# Editing a minibinder against a DUF4362 protein

The surface this binder covers is a stretch of beta strands bearing leucine, valine and polar side chains, bordered by a loop rich in acidic residues. It belongs to a DUF4362 domain-containing protein from Planococcaceae. The 66-residue minibinder meets it with helices 1 and 3.

Target sequence: MEMKKIGLLMLLLAAASACNSGGTSFKASDIIENRHGEVSNEERLYQFYENTVSGEADAVRVTTFTTEGDPTYQDLYFDGNKIKSVEDSSEDKYGSGEVVERECSSILVLTSEKEMVYVLESCDPESEDPTILHLQE

Starting design: MSEAERFAARRLRLLAKAVRQGALTDEEYEQAYREYMRTRNTDVFARVYFLGNSRLSRRRARRARQ

A model of the two together, with the target as the first chain:
């Protein structure tokens, strides 16, 4: 049985579930992994970038492994207007162990024959290195 | 302003930030601009940005050893 009010409520519940409180759980399909320069699911980051251009809300996790094998996370949330970046290095034994939040305006993609670089723009607080991901070859 | 010039202006702002950080020199910024104006090839922006990031990465690595 299809009822418009029930369908709308189920959509709202699904959106609330996707935004789960405490909020760092991502589906595998929304995770990009960078293992010492070997990147998986890079097309998902490009889709996120396209959504920030078109105004479509989206969220992804970029997981980068240190040379020691420790994971670091950068969670990107686009609400249709601004990008929230949450960097979590608490599992990196050689890092600061901090969780840092920034609000950024957009993503800039730099391309060449051999490279593609995703960079956050106009972050507050300002990022010393706003690079999300560097793809080579 | 042309589409190509708008494209370049956005990337040049990023390189200007790298100059403020000490990751690029004024001369390197100027040469990136001149290379773009000569060739209209935007690849220079990725190359020069990466150069600046490599320098920042080495600076962080030196501090971590101390």
């Amino acid at each position: 049985m299809e009822m418009k009010k029930i369908g709308l409520l189920m959509l709202l519940l699904a959106a609330a579930s996707a935004c789960n409180s405490g909020g760092t759980s991502f589906k595998a399909s929304d995770i990009i992994e960078n293992r010492h320069g070997e990147v998986s699911n890079e097309e998902r980051l490009y889709q996120f970038y396209e959504n920030t251009v078109s105004g479509e809300a989206d969220a992804v996790r970029v997981t980068t492994f240190t040379t020691e094998g420790d994971p670091t996370y950068q969670d990107l949330y686009f609400d249709g207007n601004k990008i929230k970046s949450v960097e979590d290095s608490s599992e990196d034994k050689y890092g600061s162990g901090e969780v840092v939040e920034r609000e950024c305006s957009s993503i800039l993609v730099l391309t060449s024959e051999k490279e593609m670089v995703y960079v956050l723009e106009s972050c507050d607080p300002e990022s010393e290195d706003p690079t999300i991901l560097h793809l080579q070859e | 302003m042309s589409e190509a010039e708008r494209f370049a202006a956005r990337r040049l702002r990023l390189l200007a930030k790298a100059v403020r950080q000490g990751a690029l020199t004024d001369e390197e910024y100027e040469q990136a601009y001149r290379e773009y104006m000569r060739t209209r090839n935007t690849d220079v922006f990725a190359r020069v940005y990466f150069l600046g990031n490599s320098r920042l990465s080495r600076r962080r690595a030196r501090r971590a050893r101390q």

Every structure and binding outcome here comes from computation, and none is measured. Each variant is ranked against the incumbent, the best design so far.

## Trial 1: Asp43Asn

Binder Asp43, in helix 3, rests against target Ser112 and hydrogen-bonds to the Glu113 backbone. Is Asp43Asn predicted to make the binder stickier?

Result: No, less sticky in the prediction, so Asp43 stays. The variant cannot be placed reliably on the target. Asparagine is similar in shape, which suggests that the negative charge matters.

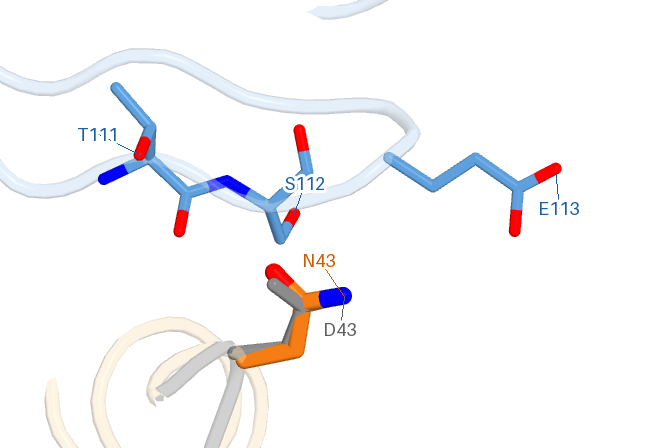
Asp43Asn laid onto the incumbent's pose, with the old side chain gray, the new one orange, and target Thr111, Ser112 and Glu113 blue. In every panel, a dashed line is a polar contact in that particular model; the text counts only contacts that most of the models share.

## Trial 2: Leu14Met

Binder Leu14, in helix 1, nestles against target Leu108 and Val119. Where does Leu14Met belong: stronger binder, weaker binder, or no change?

Result: A weaker predicted binder, so Leu14 stays. No dependable bound arrangement emerges. Branched leucine may fit this hydrophobic patch better than flexible methionine.

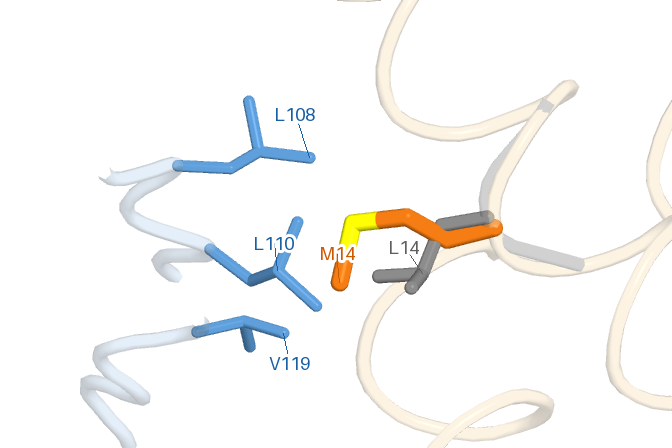
Leu14Met laid onto the incumbent's pose, with target Leu108, Leu110 and Val119.

## Trial 3: Arg11Ala

Binder Arg11, in helix 1, lies across target Leu108 and Leu110 and hydrogen-bonds to the Val109 backbone. How would Arg11Ala change engagement with the target?

Result: It greatly strengthens predicted engagement and is carried forward. Alanine only grazes those leucines, but binder Phe7 now settles against them, while binder Arg10 loses its packing against target Glu121. Removing a bulky, charged side chain probably lets the aromatic ring cover this nonpolar surface.

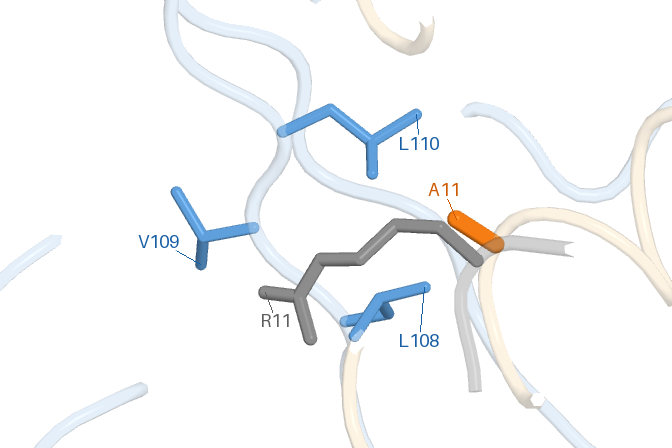
Arg11Ala with target Leu108, Val109 and Leu110.

## Trial 4: Arg10Asp

Binder Arg10, in helix 1, forms a salt bridge with target Glu121, touches Leu108 and hydrogen-bonds to the Ile107 backbone. Does Arg10Asp give the target a stronger partner than the incumbent?

Result: No, a far weaker one by prediction, so Arg10 stays. Aspartate still touches Leu108 but loses the polar links and puts a negative charge near Glu121, likely turning attraction into repulsion.

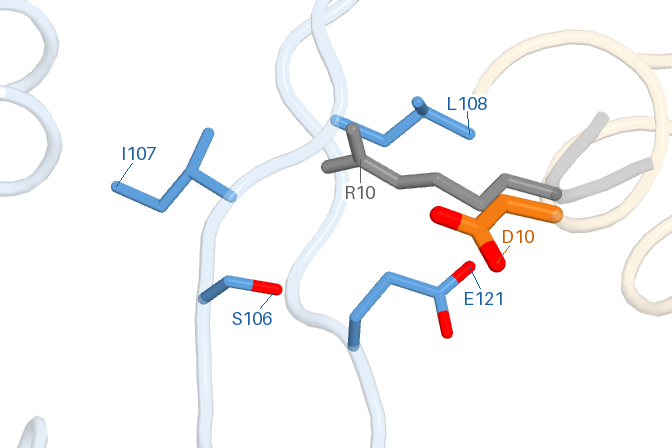
Arg10Asp with target Ile107, Leu108 and Glu121.

## Trial 5: Ser57Arg

Binder Ser57, in helix 3, scarcely reaches target Asp129. Is the binder worse than the incumbent after Ser57Arg?

Result: No, it is predicted to bind better, and the edit is kept. Arginine forms a salt bridge with Asp129. Its length and positive charge appear to suit the acidic loop.

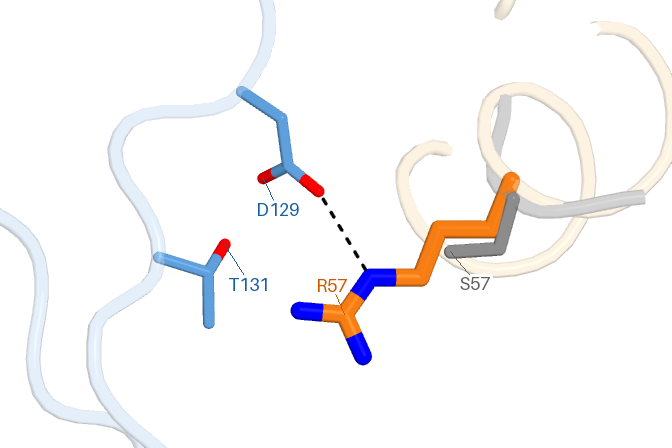
Ser57Arg with target Asp129 and Thr131.

## Trial 6: Phe45Asp

Binder Phe45, in helix 3, just brushes target Leu110. Does Phe45Asp make the binder stickier?

Result: No, it is computed to be far less sticky, so Phe45 stays. The variant's placement is uncertain, and so light a contact does not explain the loss. The ring may support the binder's own fold, or a charge may be costly beside leucine.

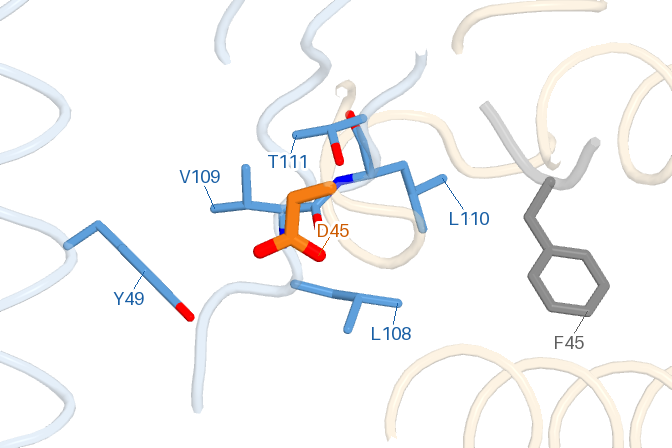
Phe45Asp laid onto the incumbent's pose, with target Leu108, Val109, Leu110 and Thr111.

## Trial 7: Phe50Leu

Binder Phe50, in helix 3, leans on target His134. Which bin takes Phe50Leu: stronger binder, weaker binder, or no change?

Result: A stronger predicted binder, and the new incumbent. Leucine keeps the His134 contact and also meets target Glu115 and Val117, although binder Phe7 loses touch with target Val109. The smaller, branched side chain seems to sit more snugly against the strands.

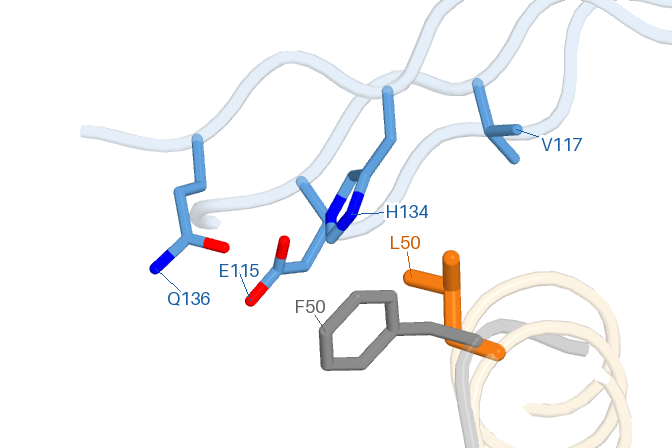
Phe50Leu with target Glu115, Val117 and His134.

## Trial 8: Leu50Lys

Binder Leu50 now sits against target Glu115, Val117 and His134. How would Leu50Lys change engagement?

Result: It weakens modelled engagement, so Leu50 stays. Lysine touches His134 and forms a salt bridge with Glu115 but leaves Val117. The charge pair apparently fails to repay the lost hydrophobic contact.

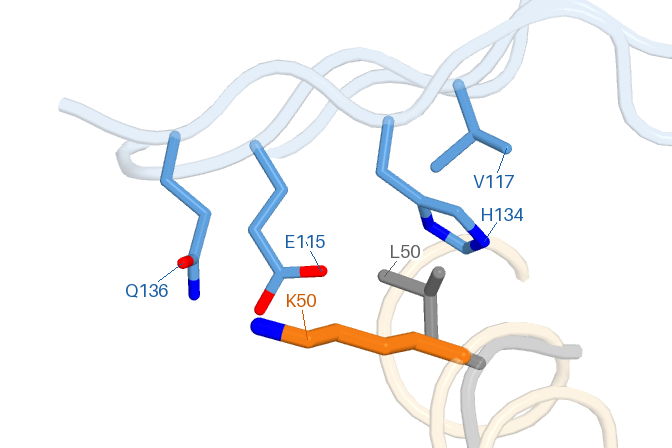
Leu50Lys with target Glu115, Val117 and His134.

## Trial 9: Leu50Glu

Leu50Glu puts an acid where binder Leu50 meets target Glu115, Val117 and His134. Does it give the target a stronger partner?

Result: No, a weaker one is predicted, and Leu50 remains. Glutamate touches Val117 and hydrogen-bonds to His134, and binder Phe7 regains target Val109, but the Glu115 contact goes. Since either charge fares worse than leucine, the cost may lie in partly burying a charged group.

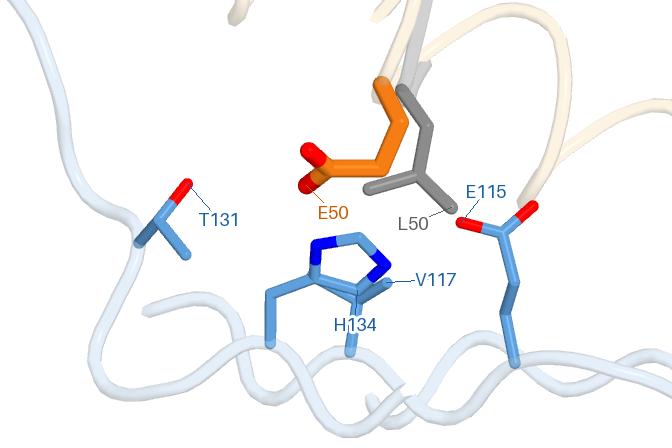
Leu50Glu with target Glu115, Val117 and His134.

## Trial 10: Lys17Ser

Binder Lys17, in helix 1, lies along target Glu126, forms a salt bridge with it and hydrogen-bonds to the Ser127 backbone. Is the binder worse after Lys17Ser?

Result: No, predicted binding is about the same, so Lys17 stays. Serine hydrogen-bonds to Glu126, and binder Arg20 takes up the salt bridge, possibly compensating. Binder Gln21 trades its hydrogen bond to the target Glu128 backbone for packing against that residue.

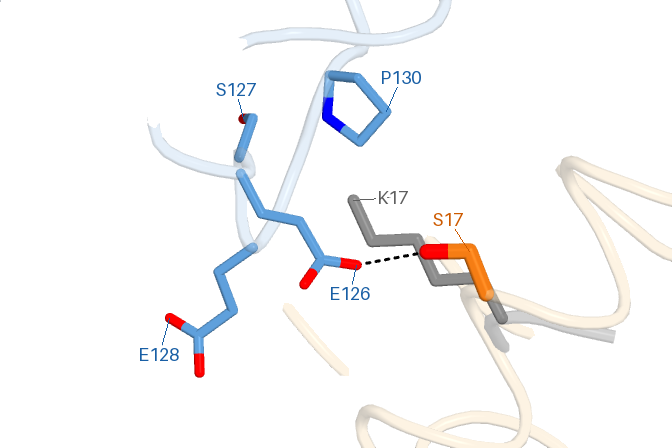
Lys17Ser with target Glu126, Ser127 and Glu128.

## Trial 11: Lys17Met

Lys17Met removes the binder amine that links to target Glu126 and Ser127 but keeps a long side chain. Does it make the binder stickier?

Result: No, about equally sticky as modelled, and the incumbent stands. Methionine rests on target Glu126 and Pro130. Binder Arg20 again pairs with Glu126, which may cover for the missing charge.

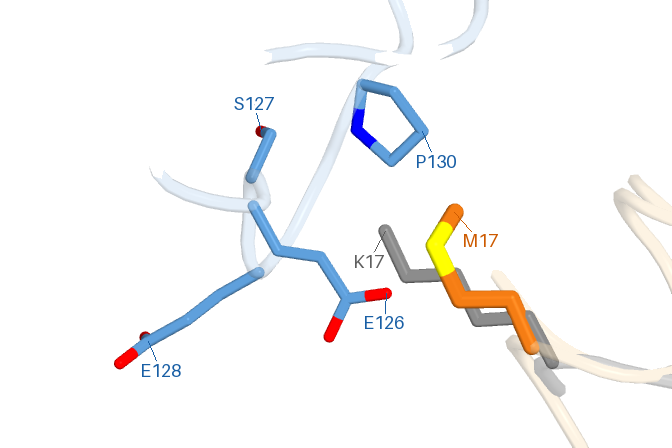
Lys17Met with target Glu126, Ser127 and Pro130.

## Trial 12: Lys17Gln

Lys17Gln places a neutral amide where the binder's lysine meets target Glu126 and Ser127. Is this a stronger binder, a weaker binder, or no change?

Result: Essentially no predicted change, so Lys17 remains. Glutamine keeps the Glu126 contact and the Ser127 backbone bond, while binder Arg20 bridges to Glu126. Binder Gln21 also bonds to the Ser127 backbone and leans on target Glu128. These polar arrangements seem interchangeable.

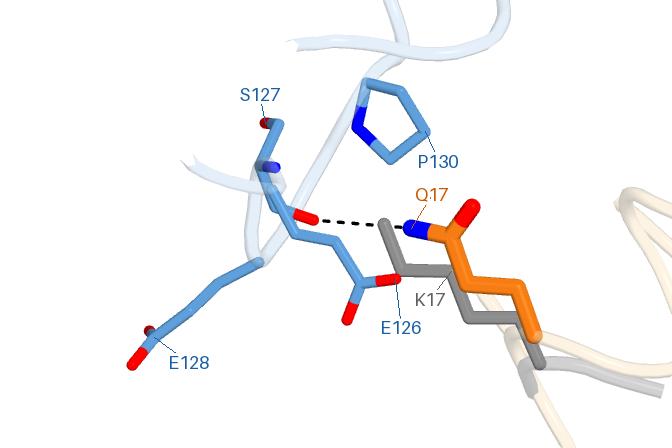
Lys17Gln with target Glu126, Ser127 and Glu128.

## Trial 13: Leu56Ile

Binder Leu56, in helix 3, lies against target Asp129. How would Leu56Ile change engagement?

Result: It leaves computed engagement about unchanged and is not kept. Isoleucine touches target Glu128 instead, and binder Arg60 loses its salt bridge with Asp129. That bridge may be dispensable with binder Arg57 present.

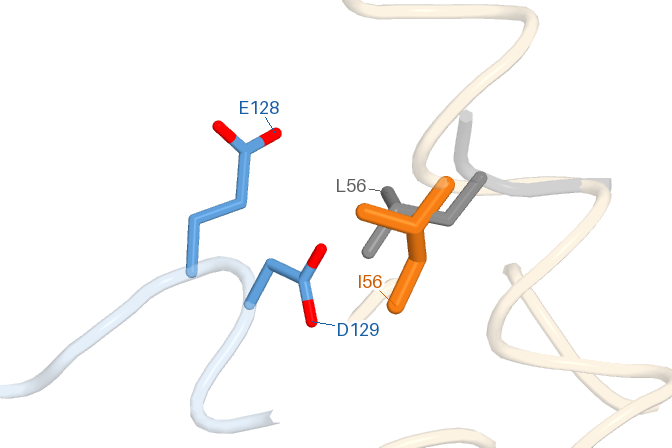
Leu56Ile with target Glu128 and Asp129.

## Trial 14: Asn53Leu

Binder Asn53, in helix 3, hydrogen-bonds to target Asp129 and Thr131. Does Asn53Leu offer the target a stronger partner?

Result: No, a roughly equivalent one by prediction, so Asn53 stays. Leucine gives up the hydrogen bonds and presses against Thr131. Nonpolar contact plausibly offsets the loss.

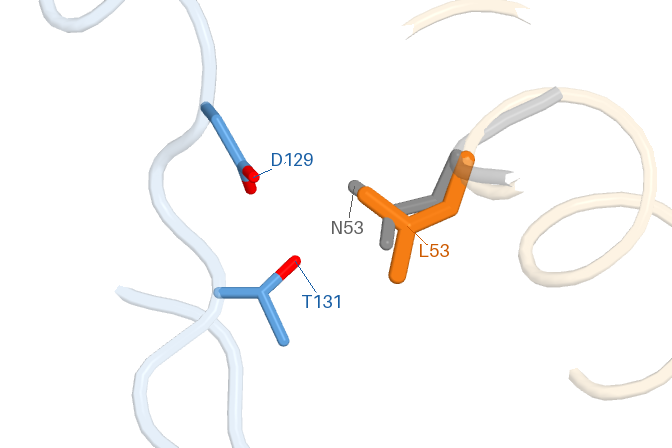
Asn53Leu with target Asp129 and Thr131.

## Trial 15: Phe7Tyr

Binder Phe7, in helix 1, covers target Leu108 and Leu110. Is the binder worse after Phe7Tyr?

Result: No, it is expected to bind about the same, and Phe7 stays. Tyrosine covers the same leucines and hydrogen-bonds to the target Thr111 backbone. Binder Asp43 recovers its bond to the target Glu113 backbone, absent in the incumbent, while binder Leu14 loses Leu108. The gains and loss may cancel.

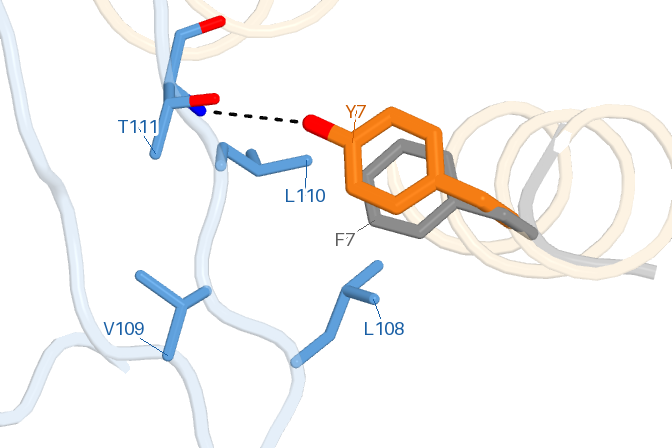
Phe7Tyr with target Leu108, Leu110 and Thr111.

## Trial 16: Tyr49Ile

Binder Tyr49, in helix 3, spans target Leu110, Val117 and Val119 and hydrogen-bonds to Thr131. Does Tyr49Ile make the binder stickier?

Result: No, far less sticky in the prediction, so Tyr49 stays. Isoleucine reaches only Leu110, and binder Asn53 loses its hydrogen bond to target Asp129. The site probably needs tyrosine's reach, though this edit cannot separate the ring's contribution from the hydroxyl's.

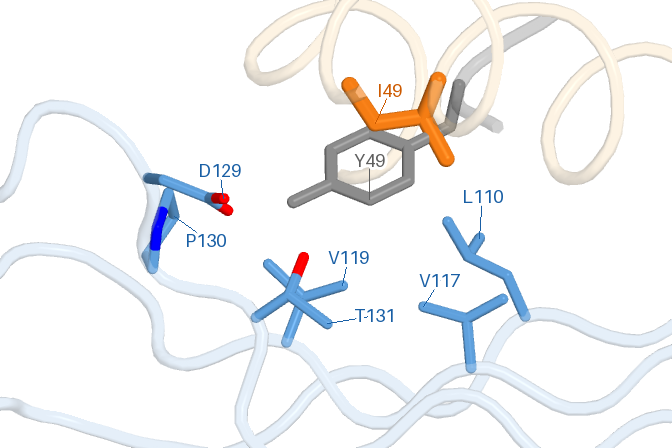
Tyr49Ile with target Leu110, Val117, Val119 and Thr131.

## Trial 17: Lys17Trp

Lys17Trp sets a large aromatic group where binder Lys17 contacts target Glu126 and Ser127. How does it sort: stronger binder, weaker binder, or no change?

Result: About no change in predicted binding, and Lys17 stays. Tryptophan lies on target Glu128 and Pro130, and binder Arg20 pairs with Glu126. Binder Leu14 loses target Leu108, and binder Gln21 loses its bond to the Glu128 backbone. The new contacts may balance these losses.

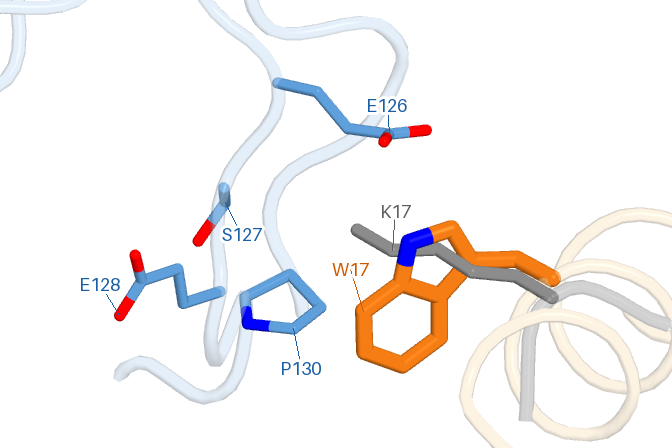
Lys17Trp with target Glu126, Glu128 and Pro130.

## Arg11Ala + Ser57Arg + Phe50Leu

The best design overall carries Arg11Ala + Ser57Arg + Phe50Leu. It ranks far above the start in predicted binding, and its interface is modelled with confidence.

Final design: MSEAERFAARALRLLAKAVRQGALTDEEYEQAYREYMRTRNTDVFARVYLLGNSRLRRRRARRARQ

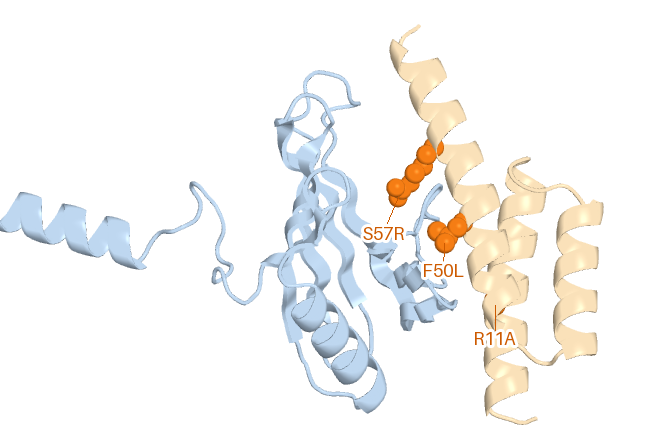
The final complex, with the target pale blue, the binder pale orange and the side chains from Arg11Ala + Ser57Arg + Phe50Leu as orange spheres.

## What this target wants from a binder

The predictions favor nonpolar cover over target Leu108, Leu110, Val117 and Val119. On the binder, that means an aromatic ring at position 7, leucine at 14 and 50, and tyrosine at 49. Small alanine at 11 appears to give Phe7 room.

Around this patch, they favor arginine at binder positions 10 and 57, facing target Glu121 and Asp129 respectively. Binder position 17 tolerates varied side chains, perhaps because Arg20 can step in, while 53 accepts leucine and 56 isoleucine without clear gain.

The predictions argue against aspartate at binder position 10, arginine at 11, methionine at 14, isoleucine at 49 and either charge at 50. They also favor keeping binder Asp43 and Phe45, for reasons the contacts leave unclear.